Biochemist: The target is a bacterial B box-type domain-containing protein, with this sequence: MIVTDNAGICQVCKKKQSVVLCDGCEMALCEDCRIFDIWSSGCGHGVARAFCPVCFDDIDINPFSGKID

The starting minibinder is: HHRLRNLMLYRRAEEILAFMRREMERNGRFSLSLVRELERIIRAIVSRSSSKNARIQAEAYVEFFREVAKSGSRSRFRRGSDALRGFLKNQLGL

Predicted complex (target, then binder):
Amino acid sequence: MIVTDNAGICQVCKKKQSVVLCDGCEMALCEDCRIFDIWSSGCGHGVARAFCPVCFDDIDINPFSGKID
Amino acid sequence: HHRLRNLMLYRRAEEILAFMRREMERNGRFSLSLVRELERIIRAIVSRSSSKNARIQAEAYVEFFREVAKSGSRSRFRRGSDALRGFLKNQLGL
Repeated sequence: MIVTDNAGICQVCKKKQSVVLCDGCEMALCEDCRIFDIWSSGCGHGVARAFCPVCFDDIDINPFSGKID
Repeated sequence: HHRLRNLMLYRRAEEILAFMRREMERNGRFSLSLVRELERIIRAIVSRSSSKNARIQAEAYVEFFREVAKSGSRSRFRRGSDALRGFLKNQLGL
């Protein structure tokens, strides 16, 4: 997850200061527009990812997109 | 650094995760009150960090467990639990 405070205004809503970059496309995202997901290797090692709505739903970018148990 | 406090915080997080797992096994879901208890422990662990990244990751874990509470997804619960344990151990130097 790439955290930032100097990437400018959110490129989704264009209203709020960005807090992260999308892990898929690197667009700047505010706290309202970023979508978190957890990627895990299954060995107690994992990472929180942040995505824009488009990258979050793209299974080629986010392999856990839409996964139903 | 407060090693005993760190171990107690980690054990409490493990206890909460065990309660969540048992509730999922019995009822197919767990309550948001357990998520709030987990959130308090996560925040207590990361509150000593100056890292903005660690604090935002903490937000991601809390949000993730809220979504799991709603969905009842066993695979997402297992994935989140495994990742959270590693994250908390890293933050505590365990």

Structural biologist: All the structures and binding effects we discuss are computed, not measured at the bench.

Biochemist: The first variant is E63L/S75K/D82W. What do the original residues touch?

Structural biologist: E63, in binder helix 3, forms a salt bridge with target R34 and rests against F36. In helix 4, S75 hydrogen-bonds to target D69, while D82 grazes the target loop at S40, G42 and G44. Predicted binding is much weaker, and no reliable bound arrangement emerges. Losing the salt bridge or crowding the loop with tryptophan could be responsible.

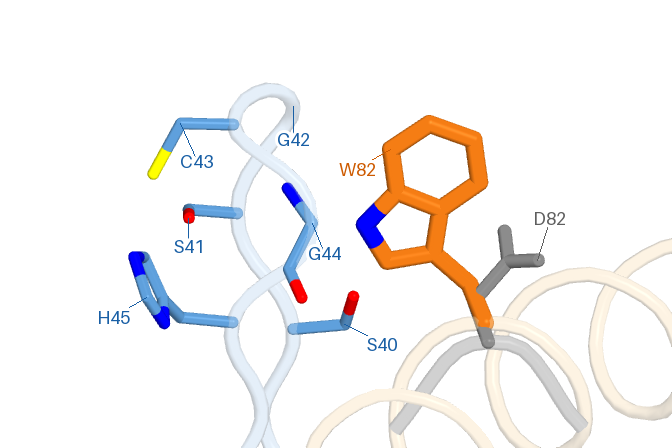
The D82W site beside target S40 to H45, with the old side chain gray, the new one orange and target residues blue. Only one of the repeated predictions is pictured each time, with dashes for its possible hydrogen bonds; only those that persist from model to model count as bonds in the text.

Biochemist: What about A60L alone?

Structural biologist: A60, in helix 3, sits against target F36. The replacement is predicted to be strongly deleterious. The binder cannot be placed with confidence, perhaps because leucine needs more room than this spot offers.

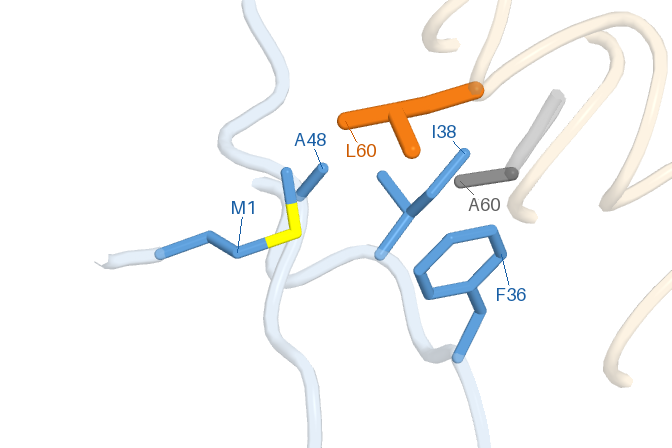
A60L with target M1, F36, I38 and A48.

Biochemist: And R74G?

Structural biologist: R74, in helix 4, has no lasting contact with the target. The change is predicted to be neutral. Glycine makes no contact either, so the arginine seems dispensable.

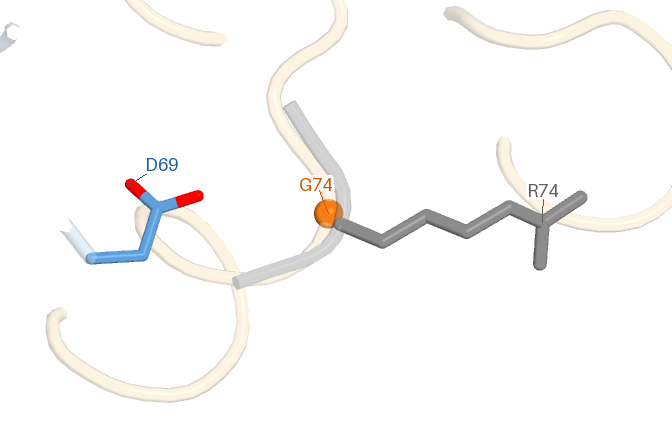
R74G with target D69.

Biochemist: How does K52Y/N53D/R76A fare?

Structural biologist: K52 and N53, in helix 3, both lean on target V3. K52 also pairs with D5, and N53 hydrogen-bonds to the M1 backbone. R76, in helix 4, pairs with target D37. This variant comes out behind in the prediction, with its placement uncertain. Trading positive charges for a negative one near target aspartates plausibly hurts, though no single replacement can be blamed.

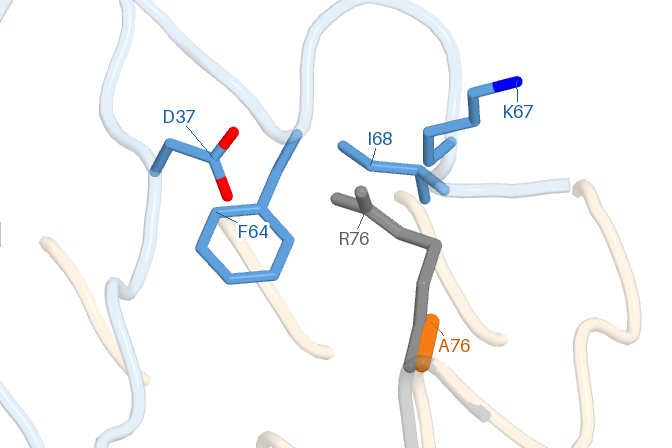
R76A with target D37, F64, K67 and I68.

Biochemist: What happens with E59S/S73Q/R76M?

Structural biologist: E59, in helix 3, just brushes target F36, loop residue S73 brushes D69, and R76 has its salt bridge to D37. Predicted binding is essentially unchanged. S59 still skims F36, Q73 settles against D69, and M76 only grazes D69. The salt bridge is gone, as is binder Q57's contact with target A48, so both are either dispensable here or compensated for.

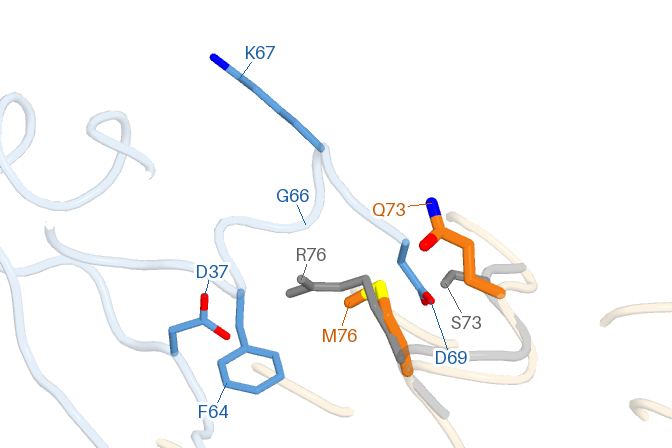
R76M and S73Q with target D37, F64, G66, K67 and D69.

Biochemist: And E63Q/R74E/R79N?

Structural biologist: E63 engages target R34 and F36, while R74 has no steady partner. R79, in helix 4, pairs with target D37, hydrogen-bonds to the I38 backbone and lies against S40 and F64. The combination is expected to reduce affinity. Q63 keeps F36 but loses the salt bridge, and R34 pairs with binder E59 instead. E74 stays unengaged, and N79 retains only a faint touch on S40. The lost charge pairs are likely, though unseparated, causes.

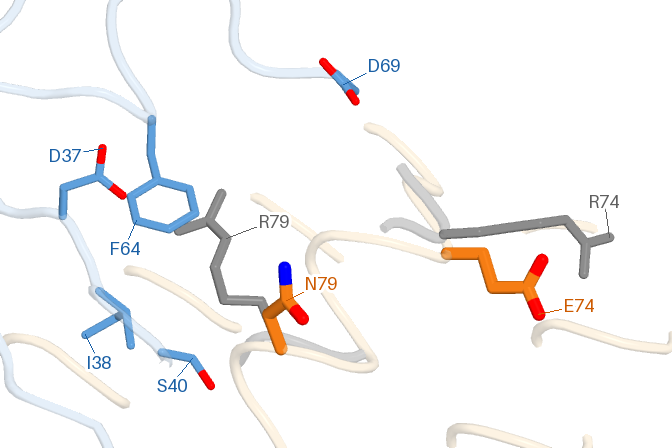
R79N and R74E with target D37, I38, S40, F64 and D69.

Biochemist: What does S75K do by itself?

Structural biologist: It replaces the serine that hydrogen-bonds to target D69, and it comes out level in the prediction. Lysine only skims D69, so that bond appears to matter little. This points to E63L, D82W or the combination as the trouble in the first variant.

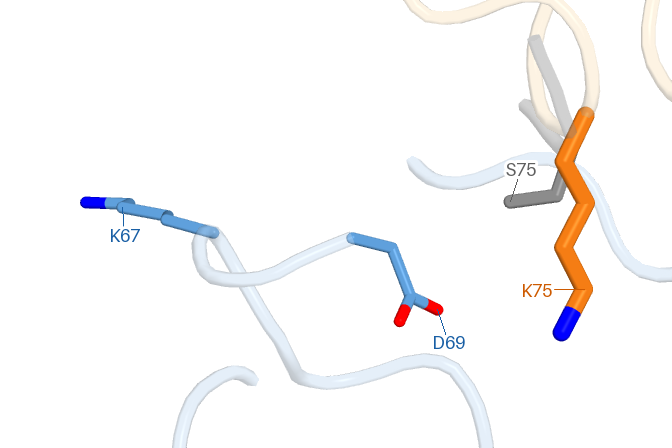
S75K with target K67 and D69.

Biochemist: And S73A, in the nearby loop?

Structural biologist: S73 has only a glancing contact with target D69. No real change in affinity is expected. Alanine rests against D69, as glutamine did, but closer contact with this end of the target seems to add little.

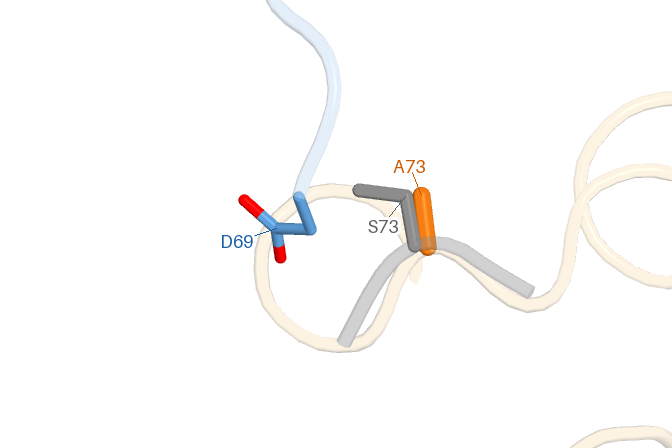
S73A with target D69.

Biochemist: What about I56M?

Structural biologist: I56, in helix 3, nestles against target M1, V3 and F36. Predicted binding is much stronger, and this variant becomes the current lead. Methionine keeps those partners and also reaches V19, although binder R76 loses its salt bridge to D37. A longer, unbranched, flexible side chain probably fits this hydrophobic patch better.

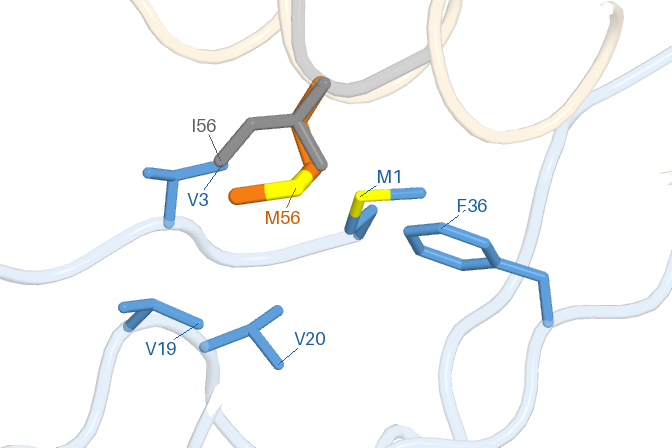
I56M with target M1, V3, V19, V20 and F36.

Biochemist: With M56 in place, what does A60P do?

Structural biologist: A60 lies against target F36, a helical turn from M56. The variant comes out far behind in the prediction. Proline touches M1, F36 and A48, while binder E59 gains contact with F36 and S73 a hydrogen bond to D69. But K52 loses V3 and D5, and N53 loses its bond to M1. Proline may distort the helix, and like leucine it takes more room than alanine.

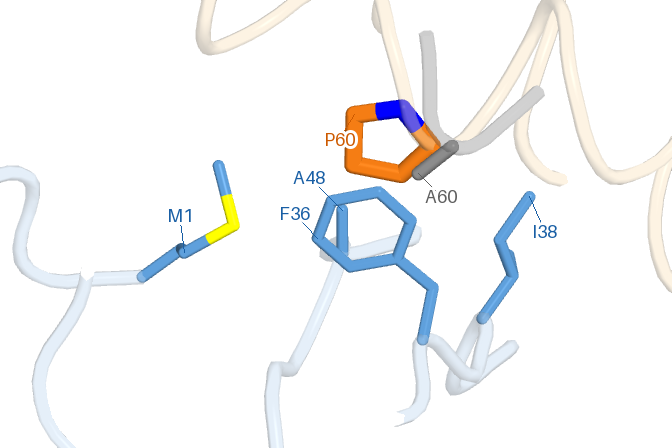
A60P with target M1, F36, I38 and A48.

Biochemist: How about S75H?

Structural biologist: In the current lead, S75 rests against target D69 and hydrogen-bonds to it. Histidine is predicted to be neutral. It preserves both interactions, and given the lysine result, this position looks tolerant.

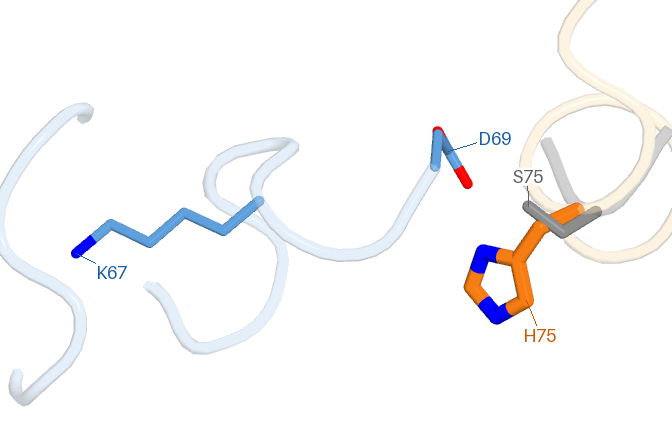
S75H with target K67 and D69.

Biochemist: What happens with I45S/Q57E/E67R?

Structural biologist: Neither I45, in helix 2, nor E67, in helix 3, holds on to the target, while Q57, also in helix 3, touches A48. The set is expected to enhance affinity, and it joins M56 in the current lead. S45 remains unengaged and E57 keeps A48. R67 now pairs with target D37, hydrogen-bonds to the F36 backbone and lies against F56.

Biochemist: Does the gain belong to R67, then?

Structural biologist: Possibly, since a positive charge suits D37, but no variant isolates it. Other contacts shift too. Binder E63 gains a hydrogen bond to the F36 backbone, and R76 regains D37 and bonds to the backbone of target F64. Meanwhile R79 lets go of target D37, I38 and F64.

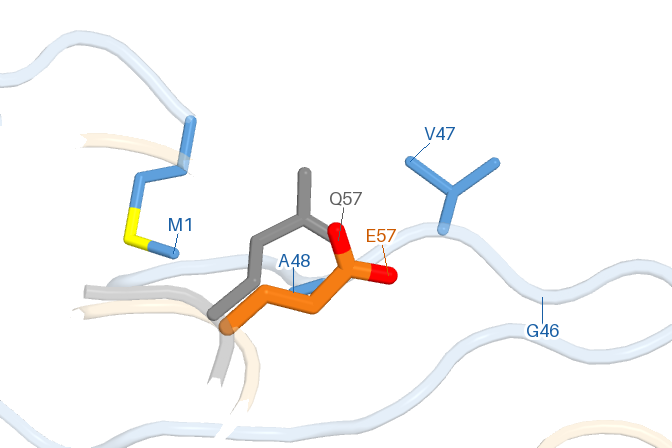
Q57E with target M1, G46, V47 and A48.

Biochemist: What about K52R?

Structural biologist: K52 leans on target V3 and forms a salt bridge with D5. Predicted binding stays about the same. Arginine does both jobs, so either long, positive side chain appears to serve.

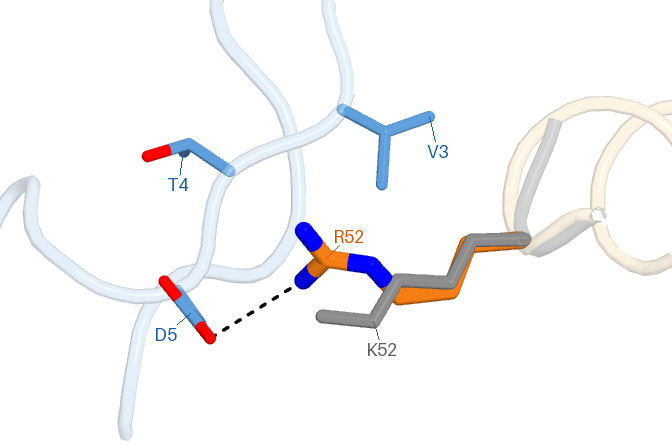
K52R with target V3, T4 and D5.

Biochemist: And F64V in the binder?

Structural biologist: That phenylalanine, in helix 3, presses against target I38. The replacement is predicted to be deleterious. Valine still touches I38, but helix 4's contacts shift: R79 loses a backbone hydrogen bond with target S40 and meets target F64, while D82 bonds to S40 and the G44 backbone. These additions apparently cannot make up for the smaller hydrophobic surface.

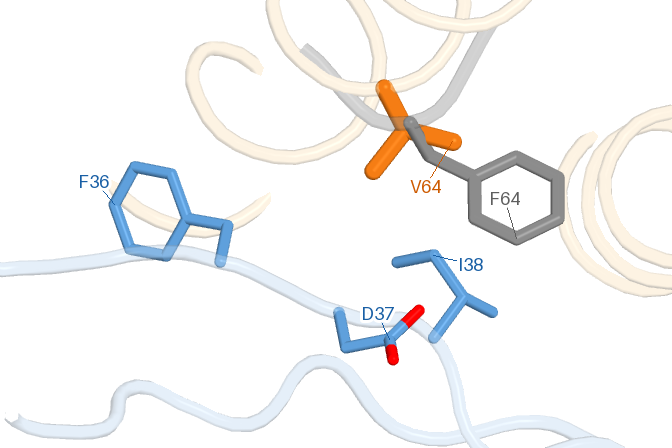
Binder F64V with target F36, D37 and I38.

Biochemist: What does F19R do?

Structural biologist: F19, in helix 1, makes no persistent contact with the target. The variant comes out even in the prediction. Arginine also stays clear, which probably explains why such a different side chain is tolerated.

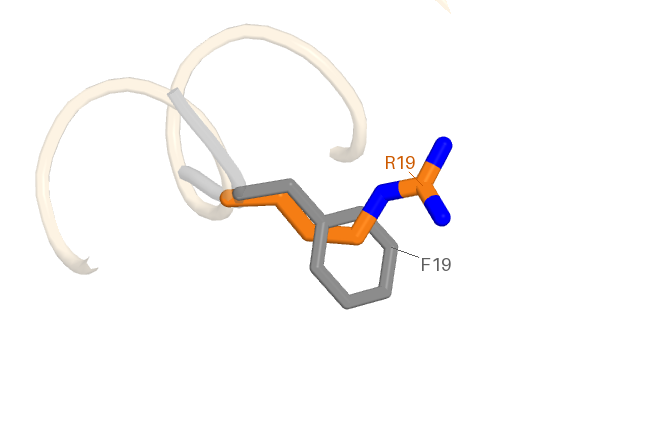
F19R, with no target residue close enough to be drawn.

Biochemist: And the combination F19R/E59D/F64V?

Structural biologist: F19 is away from the interface, E59 grazes target F36, and binder F64 rests on I38. Predicted binding is weaker. R19 remains free, D59 still grazes F36, and V64 touches F36, D37 and I38. Binder R79 again trades its S40 bond for contact with target F64, while E57 loses A48 and R67 loses its salt bridge to D37. F64V is the likeliest cause, since it is also unfavorable alone.

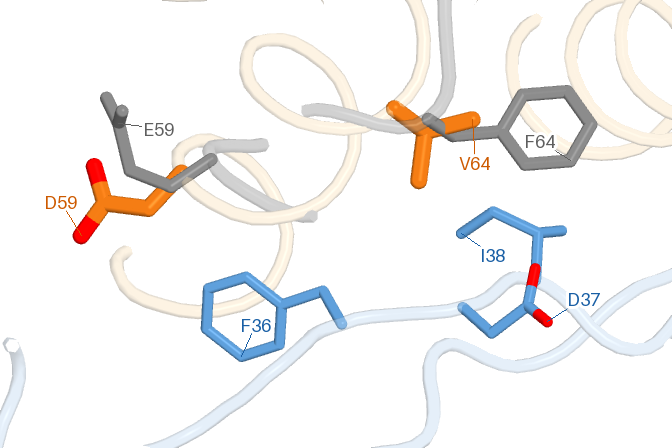
Binder F64V and E59D with target F36, D37 and I38.

Biochemist: How does A60I fare?

Structural biologist: A60 still sits against target F36. Isoleucine is expected to reduce affinity sharply. It touches M1, F36 and A48, and binder F64, R67 and R76 pick up contacts around target I35 and D37. However, M56 loses F36, E57 loses A48 and K52 loses its salt bridge to D5. Together with leucine and proline, this suggests that extra bulk here keeps helix 3 from seating closely.

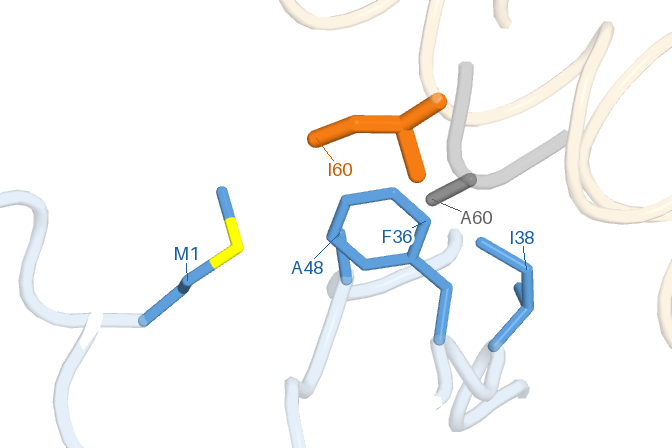
A60I with target M1, F36, I38 and A48.

Biochemist: And R74H?

Structural biologist: R74 has no stable partner on the target in the current lead either. The replacement is predicted to be neutral. Histidine finds no partner, consistent with the indifference to glycine.

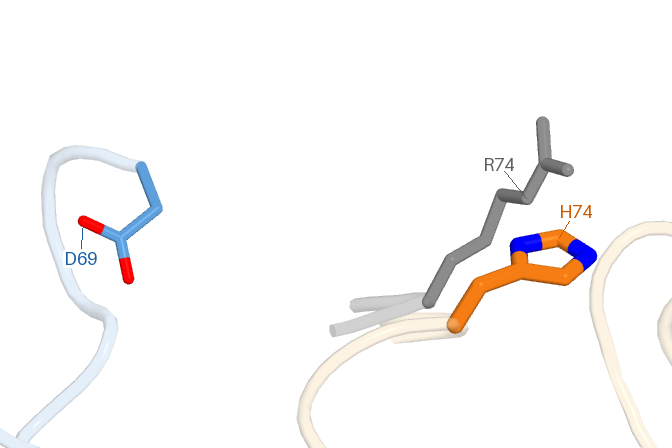
R74H with target D69.

Biochemist: Which design is best overall?

Structural biologist: The one carrying I45S/I56M/Q57E/E67R. Its predicted binding is much stronger than that of the starting design, and its interface is modelled with confidence. Its sequence is: HHRLRNLMLYRRAEEILAFMRREMERNGRFSLSLVRELERIIRASVSRSSSKNARMEAEAYVEFFRRVAKSGSRSRFRRGSDALRGFLKNQLGL

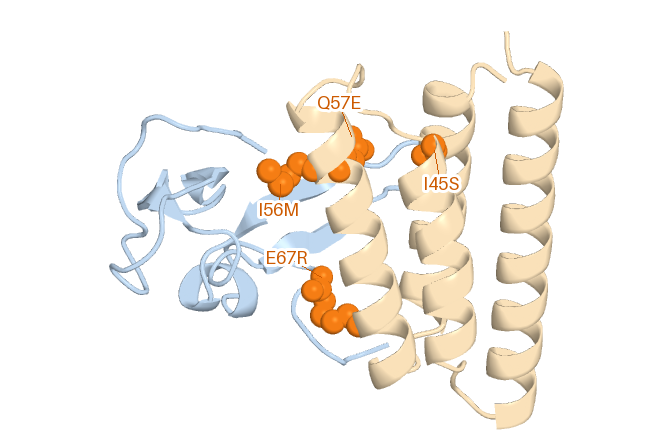
The final complex, with the target pale blue, the binder pale orange and side chains that differ from the start as orange spheres.

Biochemist: So what does this target want from a binder?

Structural biologist: The predictions favor a helix seated closely against target M1, V3, F36 and I38. Binder position 56 prefers methionine to isoleucine, though its contact with V19 does not persist in the final model, so that explanation is tentative. Position 60 does best with little alanine against F36, and position 64 with a large hydrophobic ring against I38, which Y61 also touches.

Around that core, the predictions favor complementary charges: lysine or arginine at 52 for target D5, glutamate at 63 for R34, and arginine at 67 for D37, with support from R76. The evidence for 63 and 67 comes only from combined replacements. N53 and E57 add contacts with target V3 and A48, and R79 and D82 meet the loop at S40 and G42. Binder positions 19, 73, 74 and 75 look permissive.

The things to avoid, by these predictions, are bulk or proline at 60, shrinking 64 to valine, and probably removing several charge pairs at once. Extra contacts are no advantage when they come at the cost of helix 3's close fit.